# Fitting a nanobody to a Chryseobacterium sorting-domain protein

How does a binder grip a surface made largely of charged and polar side chains? Such groups are well solvated, and covering them pays only if new contacts make up for the lost water. That is the problem at this site, a patch of strands and loops on the secretion system C-terminal sorting domain-containing protein from Chryseobacterium.

Target sequence: MKNLTTIFILLFLSLFSTSFTDHQNQWENEITECGLRMKFVKLRKTQEFEVPCKSQTKKFVIDYQLNNETVKLNFYNKSKKLIQSAELSGISKKEVSLDYSGSFVVQISSKGGTGSVVIRTN

Starting nanobody: EVQLVESGGGLVQAGGSLRLSCAASGRTSSINTMGWFRQAPGKERTFVARIELSDGSTYYADSVKGRFTISRDNAKNTVYLQMNSLKPEDTAIYYCAAVAPRGKWDFDIYWGQGTQVTVSS

This is the structural model for those sequences.
């Protein structure tokens, strides 16, 4: 009897942890050399990603497939100075030139954007 | 390759209606989204509407909500844009677009040649 009660409590906590995992599954990302790939549902929290980039390239492509909510990207250098911004909605591919080469930080924010954003070189 | 052919553009008076059609042909089996964009003279191409082919979900730019309706035929691969209560600011070249995923993080986007819509006051 006491063993069943203990097992039940542990199973209940496991189910509760699964529910938190389902909330955490609203976001996926992959950081690559000079690139960042993101998928999200109802993005409301600002997120930041450090993107390593040893290339001298300053030209990037943003592939995005979003609902009609705007998603804002801010690009910062390693000293946290803003170097470029982009506002994205709908589905398209957009070229962005950074007045900067090297590793950078991408800040992403929205009021409920859903979909994918991919930052890459050509 | 995917080819998109738009039709239904033309000249219409303000308050009038037009219905645009877009037929997709070629390798269409991987297309999961179709939609409409528009480009006014001297402006960048902007989103108008899209439809997800898997579940029929629709999305609209705020400037056209309540006036425009995107739909698809039952056989899919053809989408329509019903444009009601047209305004002079709706004047643009309207482009059909189709999106085909390539793996988890990438996609191809295909464009039609565009069809002119002119709304006179």
């Amino acid at each position: 009897m006491k063993n069943l009660t203990t097992i039940f409590i542990l199973l209940f906590l496991s189910l509760f942890s699964t529910s938190f995992t389902d909330h955490q599954n609203q976001w996926e990302n992959e950081i690559t050399e000079c690139g960042l790939r993101m998928k999200f549902v109802k993005l409301r929290k600002t997120q930041e990603f450090e993107v390593p980039c040893k290339s001298q390239t300053k030209k990037f492509v943003i592939d995005y497939q979003l609902n009609n909510e705007t998603v804002k990207l801010n690009f910062y250098n390693k000293s946290k100075k803003l170097i470029q911004s982009a506002e994205l909605s709908g589905i398209s591919k957009k070229e962005v030139s950074l007045d900067y080469s090297g590793s950078f930080v991408v800040q992403i924010s929205s009021k409920g954007g859903t979909g994918s954003v991919v930052i890459r070189t050509n | 390759e995917v080819q998109l052919v738009e039709s239904g553009g033309g000249l219409v008076q303000a308050g009038g209606s037009l219905r645009l059609s877009c037929a997709a042909s070629g390798r269409t089996s991987s297309i999961n989204t179709m939609g409409w964009f528009r480009q006014a003279p001297g402006k960048e191409r902007t989103f108008v509407a899209r439809i997800e082919l898997s579940d029929g979900s629709t999305y609209y730019a705020d400037s056209v909500k309540g006036r425009f309706t995107i739909s698809r035929d039952n056989a899919k691969n053809t989408v329509y844009l019903q444009m009601n209560s047209l305004k002079p600011e709706d004047t643009a070249i309207y482009y059909c677009a189709a999106v085909a995923p390539r793996g988890k993080w990438d996609f191809d986007i295909y464009w039609g040649q565009g069809t002119q819509v002119t709304v006179s006051s």

All structures and binding effects here are computed, not measured. Residues are numbered sequentially along each chain, not by an antibody scheme. Each round makes one edit to the reference, the best nanobody so far.

## Round 1: W105Q

In CDR3, Trp105 lies against the target's Glu28, Asn29, Arg37, Met38 and Lys39 and hydrogen-bonds to Glu30. What happens with glutamine there?

Predicted affinity decreases, and the variant has no reliable pose. Glutamine can hydrogen-bond but probably cannot replace the broad indole surface.

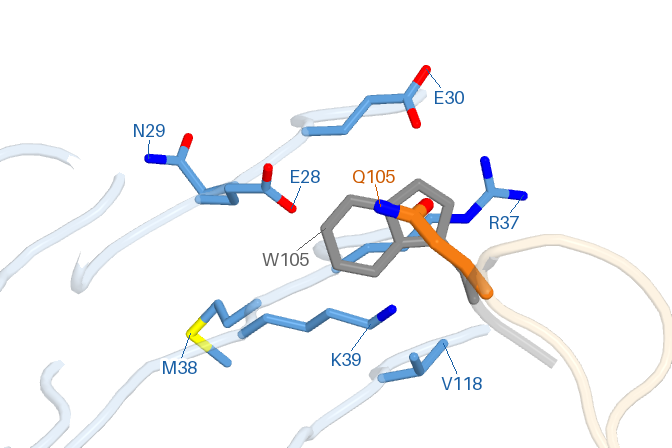
W105Q overlaid on the reference pose, with the old side chain gray, the new one orange and target residues, including Glu30 and Arg37, blue. Only one of the repeated predictions is pictured each time, with dashes for its possible hydrogen bonds; the description keeps to bonds found in a majority of the models.

## Round 2: V99E

Val99 in CDR3 touches the target's Ile91. How does glutamate compare?

The modelled interaction gets weaker, and the binder's placement is uncertain. Burying a charge against isoleucine is likely costly.

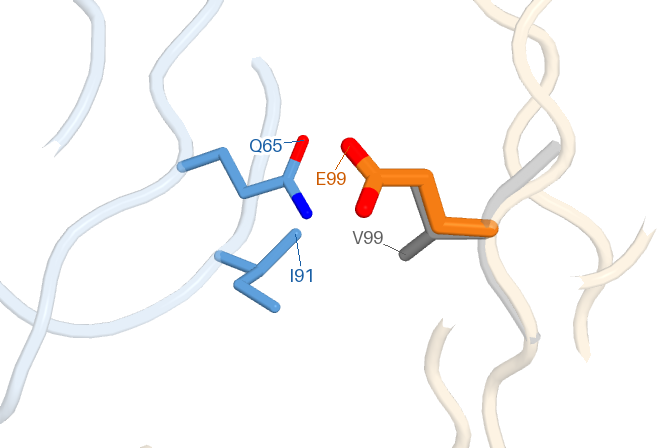
V99E overlaid on the reference pose, beside target Gln65 and Ile91.

## Round 3: R50V

Arg50 in CDR2 hydrogen-bonds to the backbone of target Leu66 and contacts Asn67 and Ile91. What does valine do?

It is expected to reduce affinity. No dependable pose emerges, but a purely nonpolar side chain may suit the nearby backbone poorly.

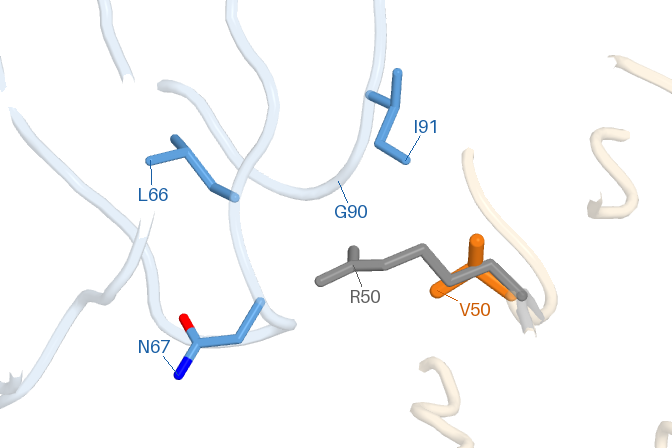
R50V overlaid on the reference pose, near target Leu66, Asn67 and Ile91.

## Round 4: I109F

Ile109 in CDR3 rests on the target's Ile91 and Lys93. What if it becomes phenylalanine?

Predicted affinity is lower. The new contacts are uncertain, though a rigid ring may not fit where the branched chain does.

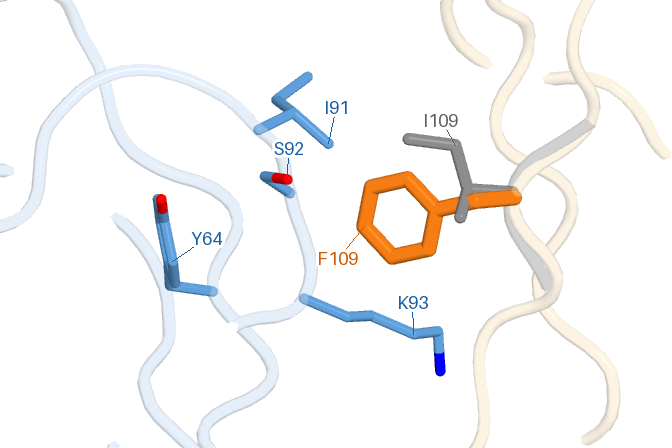
I109F overlaid on the reference pose, near target Ile91 and Lys93.

## Round 5: F107N

Phe107 in CDR3 covers the target's Asp63, Tyr64 and Lys93, with a backbone hydrogen bond to that lysine. How does asparagine fare?

The modelled interaction weakens, leaving no clear binding mode. A small amide probably covers too little of these strands.

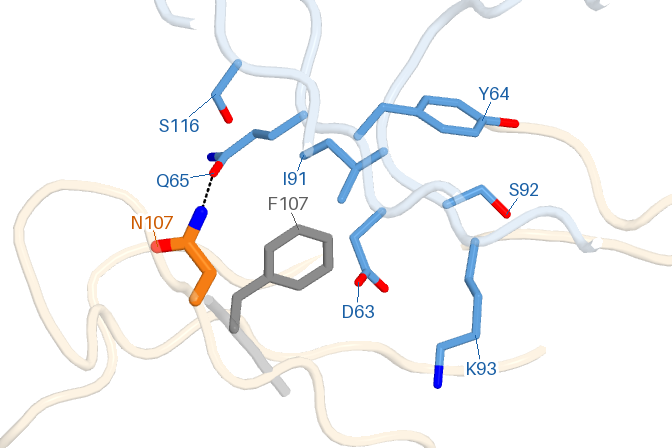
F107N with target Asp63, Tyr64 and Lys93.

## Round 6: K104Y

Lys104 in CDR3 forms a salt bridge with target Glu28 and a backbone hydrogen bond to Lys39. What follows from a change to tyrosine?

Predicted affinity increases, and this variant becomes the reference. Tyr104 keeps the backbone bond, hydrogen-bonds to Glu28 and lies against both Glu28 and Lys39. The added packing seems to outweigh an exposed salt bridge.

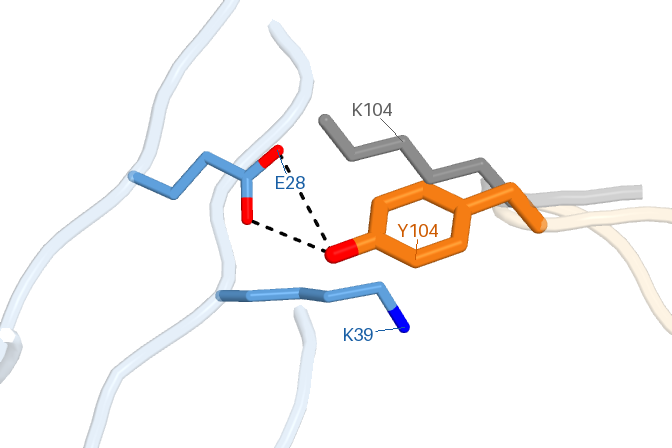
K104Y with target Glu28 and Lys39.

## Round 7: R50N

Arg50 still bonds to the backbone of target Leu66 and touches Ile91. What does asparagine do here?

The modelled interaction gets stronger, so the edit is kept. Asn50 only grazes the target's Leu66, Gly90 and Ile91, but other contacts shift. Framework Phe37 and Phe47 reach target Ser92 and Ser89 respectively, and the binder's Tyr59 hydrogen-bonds to the backbone of target Glu69, while Ile109 leaves target Ile91.

A shorter residue may let its neighbours settle onto the target. Valine is short too, so polarity may also matter, although it was tried on an earlier reference.

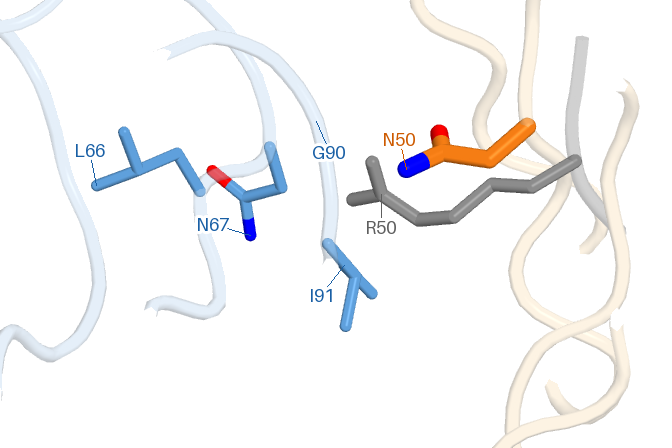
R50N with target Leu66, Gly90 and Ile91.

## Round 8: F107P

Phe107 now spans the target's Asp63, Tyr64, Gln65, Ile91 and Lys93 and retains its backbone bond. What is the effect of proline?

Predicted affinity decreases sharply, and the binder cannot be placed reliably. Proline removes the aromatic ring and the backbone NH and restricts the loop, any of which could contribute.

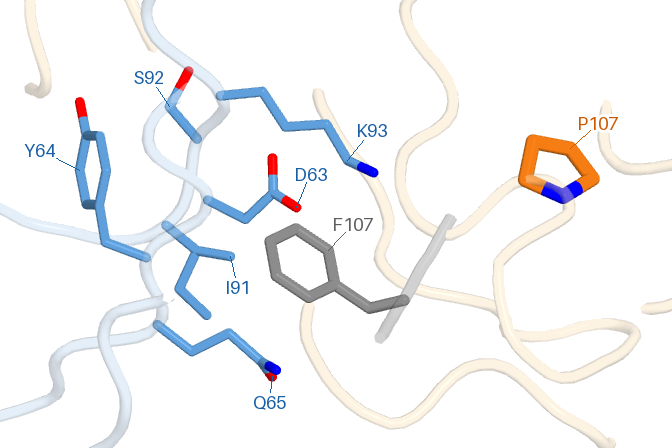
F107P overlaid on the reference pose, near target Asp63, Tyr64 and Lys93.

## Round 9: W105E

Trp105 sits against the target's Glu28, Arg37, Met38, Lys39 and Val118 and bonds to Glu30. How does glutamate fare among these mixed charges?

Predicted affinity is far lower, with no trustworthy pose. As with glutamine, lost ring packing is the likely cause, and the target's glutamates may add repulsion.

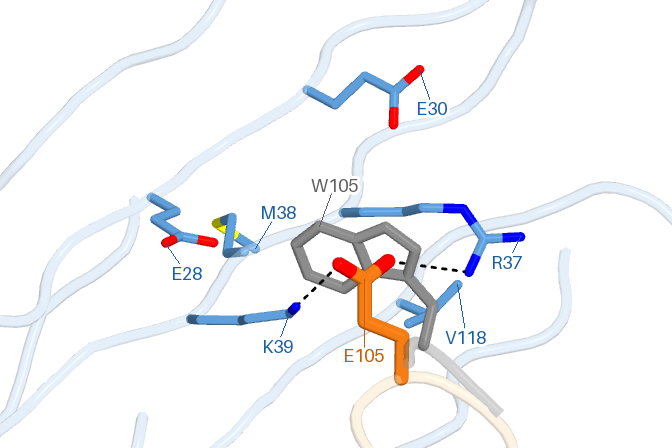
W105E with target Glu28, Glu30, Arg37 and Lys39.

## Round 10: I109A

Ile109 now contacts the target's Ser92 and Lys93. What happens when it is trimmed to alanine?

The modelled interaction gets much weaker. The geometry is unresolved, but a methyl group probably falls short of that strand.

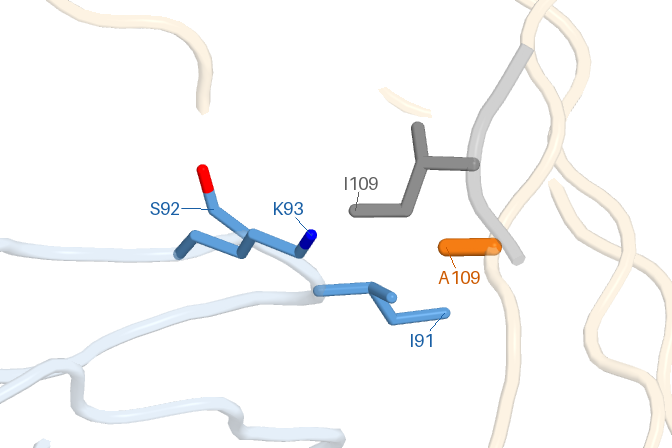
I109A with target Ile91, Ser92 and Lys93.

## Round 11: Y104L

Tyr104 packs and hydrogen-bonds with the target's Glu28 and Lys39. How does leucine compare?

It is expected to reduce affinity greatly, and its contacts cannot be assigned. Both lysine and tyrosine offer Glu28 a polar partner, which suggests that hydrophobic bulk alone is insufficient.

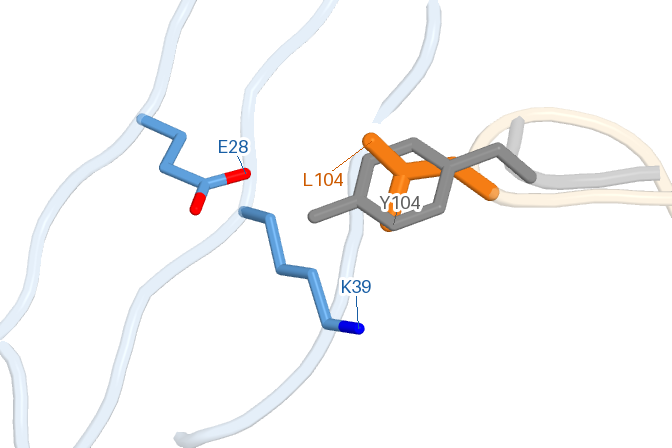
Y104L with target Glu28 and Lys39.

## Round 12: Y59A

Tyr59 in CDR2 lies along the target's Leu66 to Glu69 and Gly90, hydrogen-bonding to the backbone of Glu69 and Thr70. What does alanine change?

Predicted affinity decreases steeply, and no pose is convincing. Losing both ring and hydroxyl presumably releases this target loop.

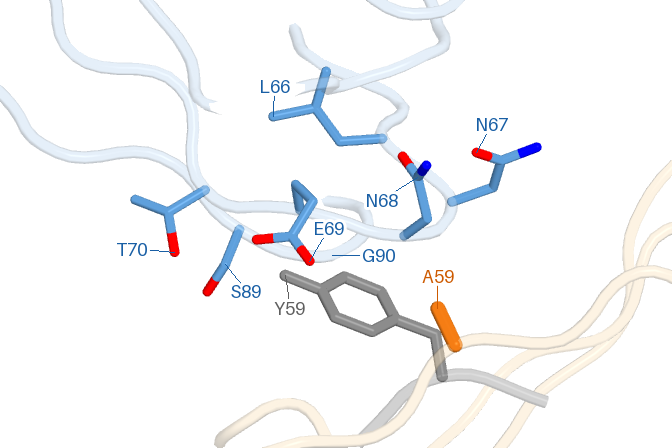
Y59A with target Leu66 to Thr70 and Gly90.

## Round 13: D106P

Asp106 in CDR3 sits near the like charge of target Asp63 but forms a salt bridge with Lys93. What if proline takes its place?

The modelled interaction becomes far weaker, with the placement in doubt. Losing the bridge or distorting the loop may cost more than any relief from repulsion gains.

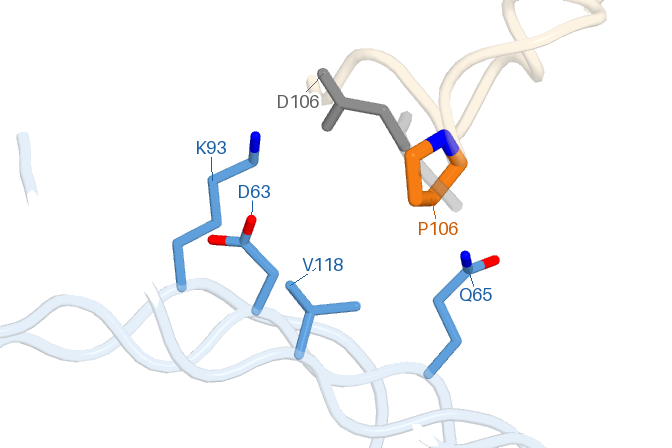
D106P overlaid on the reference pose, near target Asp63 and Lys93.

## Round 14: I109W

Ile109 still meets the target's Ser92 and Lys93. What comes of enlarging it to tryptophan?

Predicted affinity is much lower, and the arrangement is uncertain. With phenylalanine and alanine also losing ground, the position appears to prefer a medium-sized aliphatic chain.

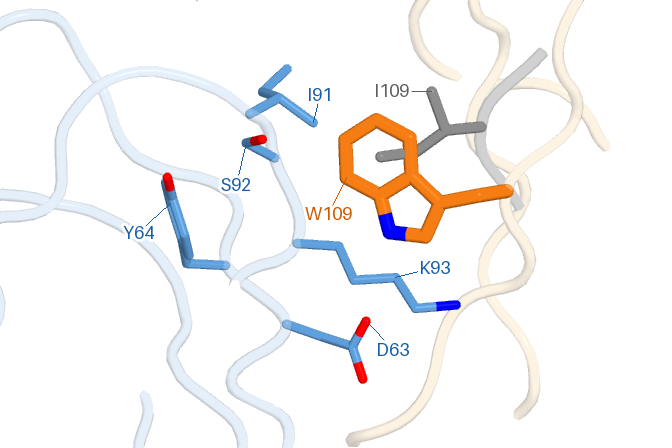
I109W with target Tyr64, Ser92 and Lys93.

## Round 15: T33F

Thr33 in CDR1 touches target Ile91 and by now lacks its initial hydrogen bond to Gln65. How does phenylalanine fare?

It is expected to enhance affinity and joins the reference. Phe33 also rests on Ile91, and the binder's Phe107 gains contact with target Ser92. The ring may cover the isoleucine more fully, though the contacts change too little to settle the reason.

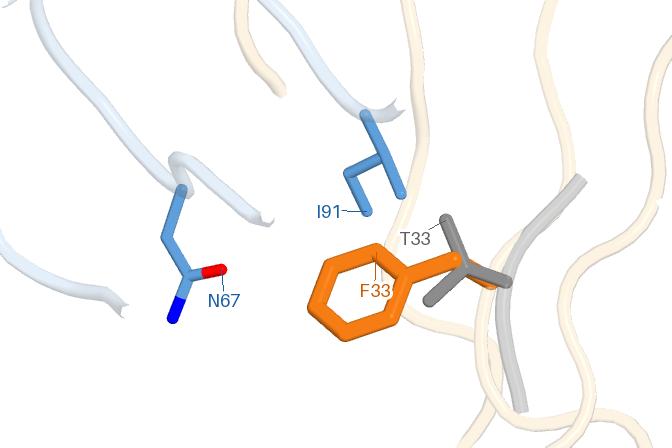
T33F with target Asn67 and Ile91.

## Round 16: W105Y

Trp105 contacts the target's Glu28, Arg37, Met38, Lys39 and Val118, now without the Glu30 bond. What happens with another aromatic, tyrosine?

The modelled interaction weakens greatly, and the pose is unreliable. Together with glutamine and glutamate, this points to the size and shape of the indole.

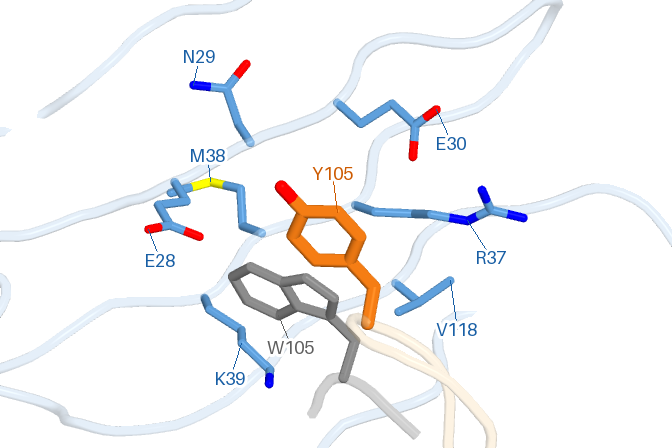
W105Y with target Glu28, Arg37, Met38 and Lys39.

## Round 17: Y59T

Tyr59 still lines the target loop and bonds to the backbone of Glu69 and Thr70. What does threonine, which also carries a hydroxyl, do?

Predicted affinity is far lower. Thr59 touches only target Asn67 and Asn68 and makes neither hydrogen bond. Like alanine, it probably lacks the reach.

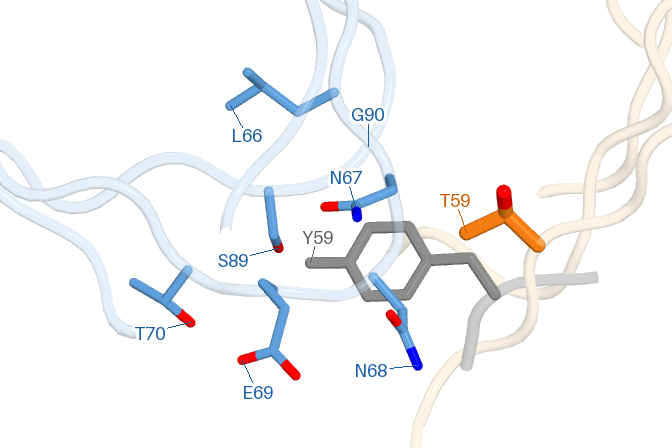
Y59T with target Asn67, Asn68, Glu69 and Thr70.

## The design with T33F, R50N and K104Y

Which design comes out best? The one carrying these edits has a much higher predicted affinity than the start, and its interface is modelled with confidence.

Final nanobody: EVQLVESGGGLVQAGGSLRLSCAASGRTSSINFMGWFRQAPGKERTFVANIELSDGSTYYADSVKGRFTISRDNAKNTVYLQMNSLKPEDTAIYYCAAVAPRGYWDFDIYWGQGTQVTVSS

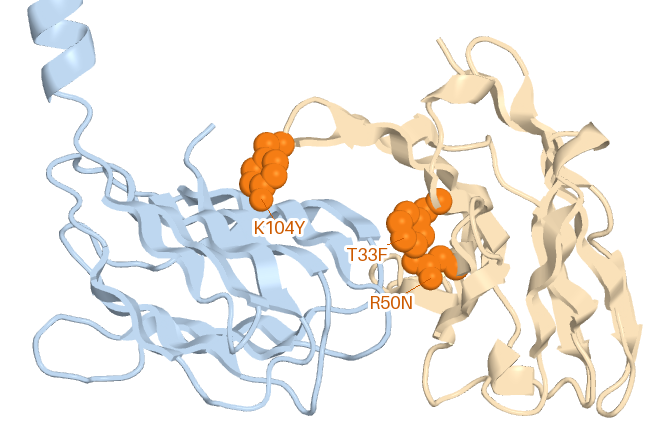
The final complex, with the target pale blue, the binder pale orange and the side chains changed by T33F, R50N and K104Y as orange spheres.

## What does this target want from a binder?

The predictions favor aromatic side chains spread over this polar surface. In CDR3, they favor Trp105 against the target's Arg37 to Lys39, Phe107 across Asp63 to Gln65 and Ile91 to Lys93, and Tyr104 both packing and hydrogen-bonding with Glu28. In CDR2, Tyr59 has the length to bond to the backbone of target Glu69 and Thr70.

Around target Ile91, they favor nonpolar cover from Phe33 and Val99, with framework Phe37 and Phe47 on neighbouring target residues. Among the residues tried, small, polar asparagine does best at binder position 50, isoleucine at 109, and aspartate, paired with target Lys93, at 106.

They disfavor shrinking or removing the rings at 59, 105 and 107, purely aliphatic residues at 50 and 104, a negative charge at 99, proline at 106 or 107, and either alanine or an aromatic ring at 109.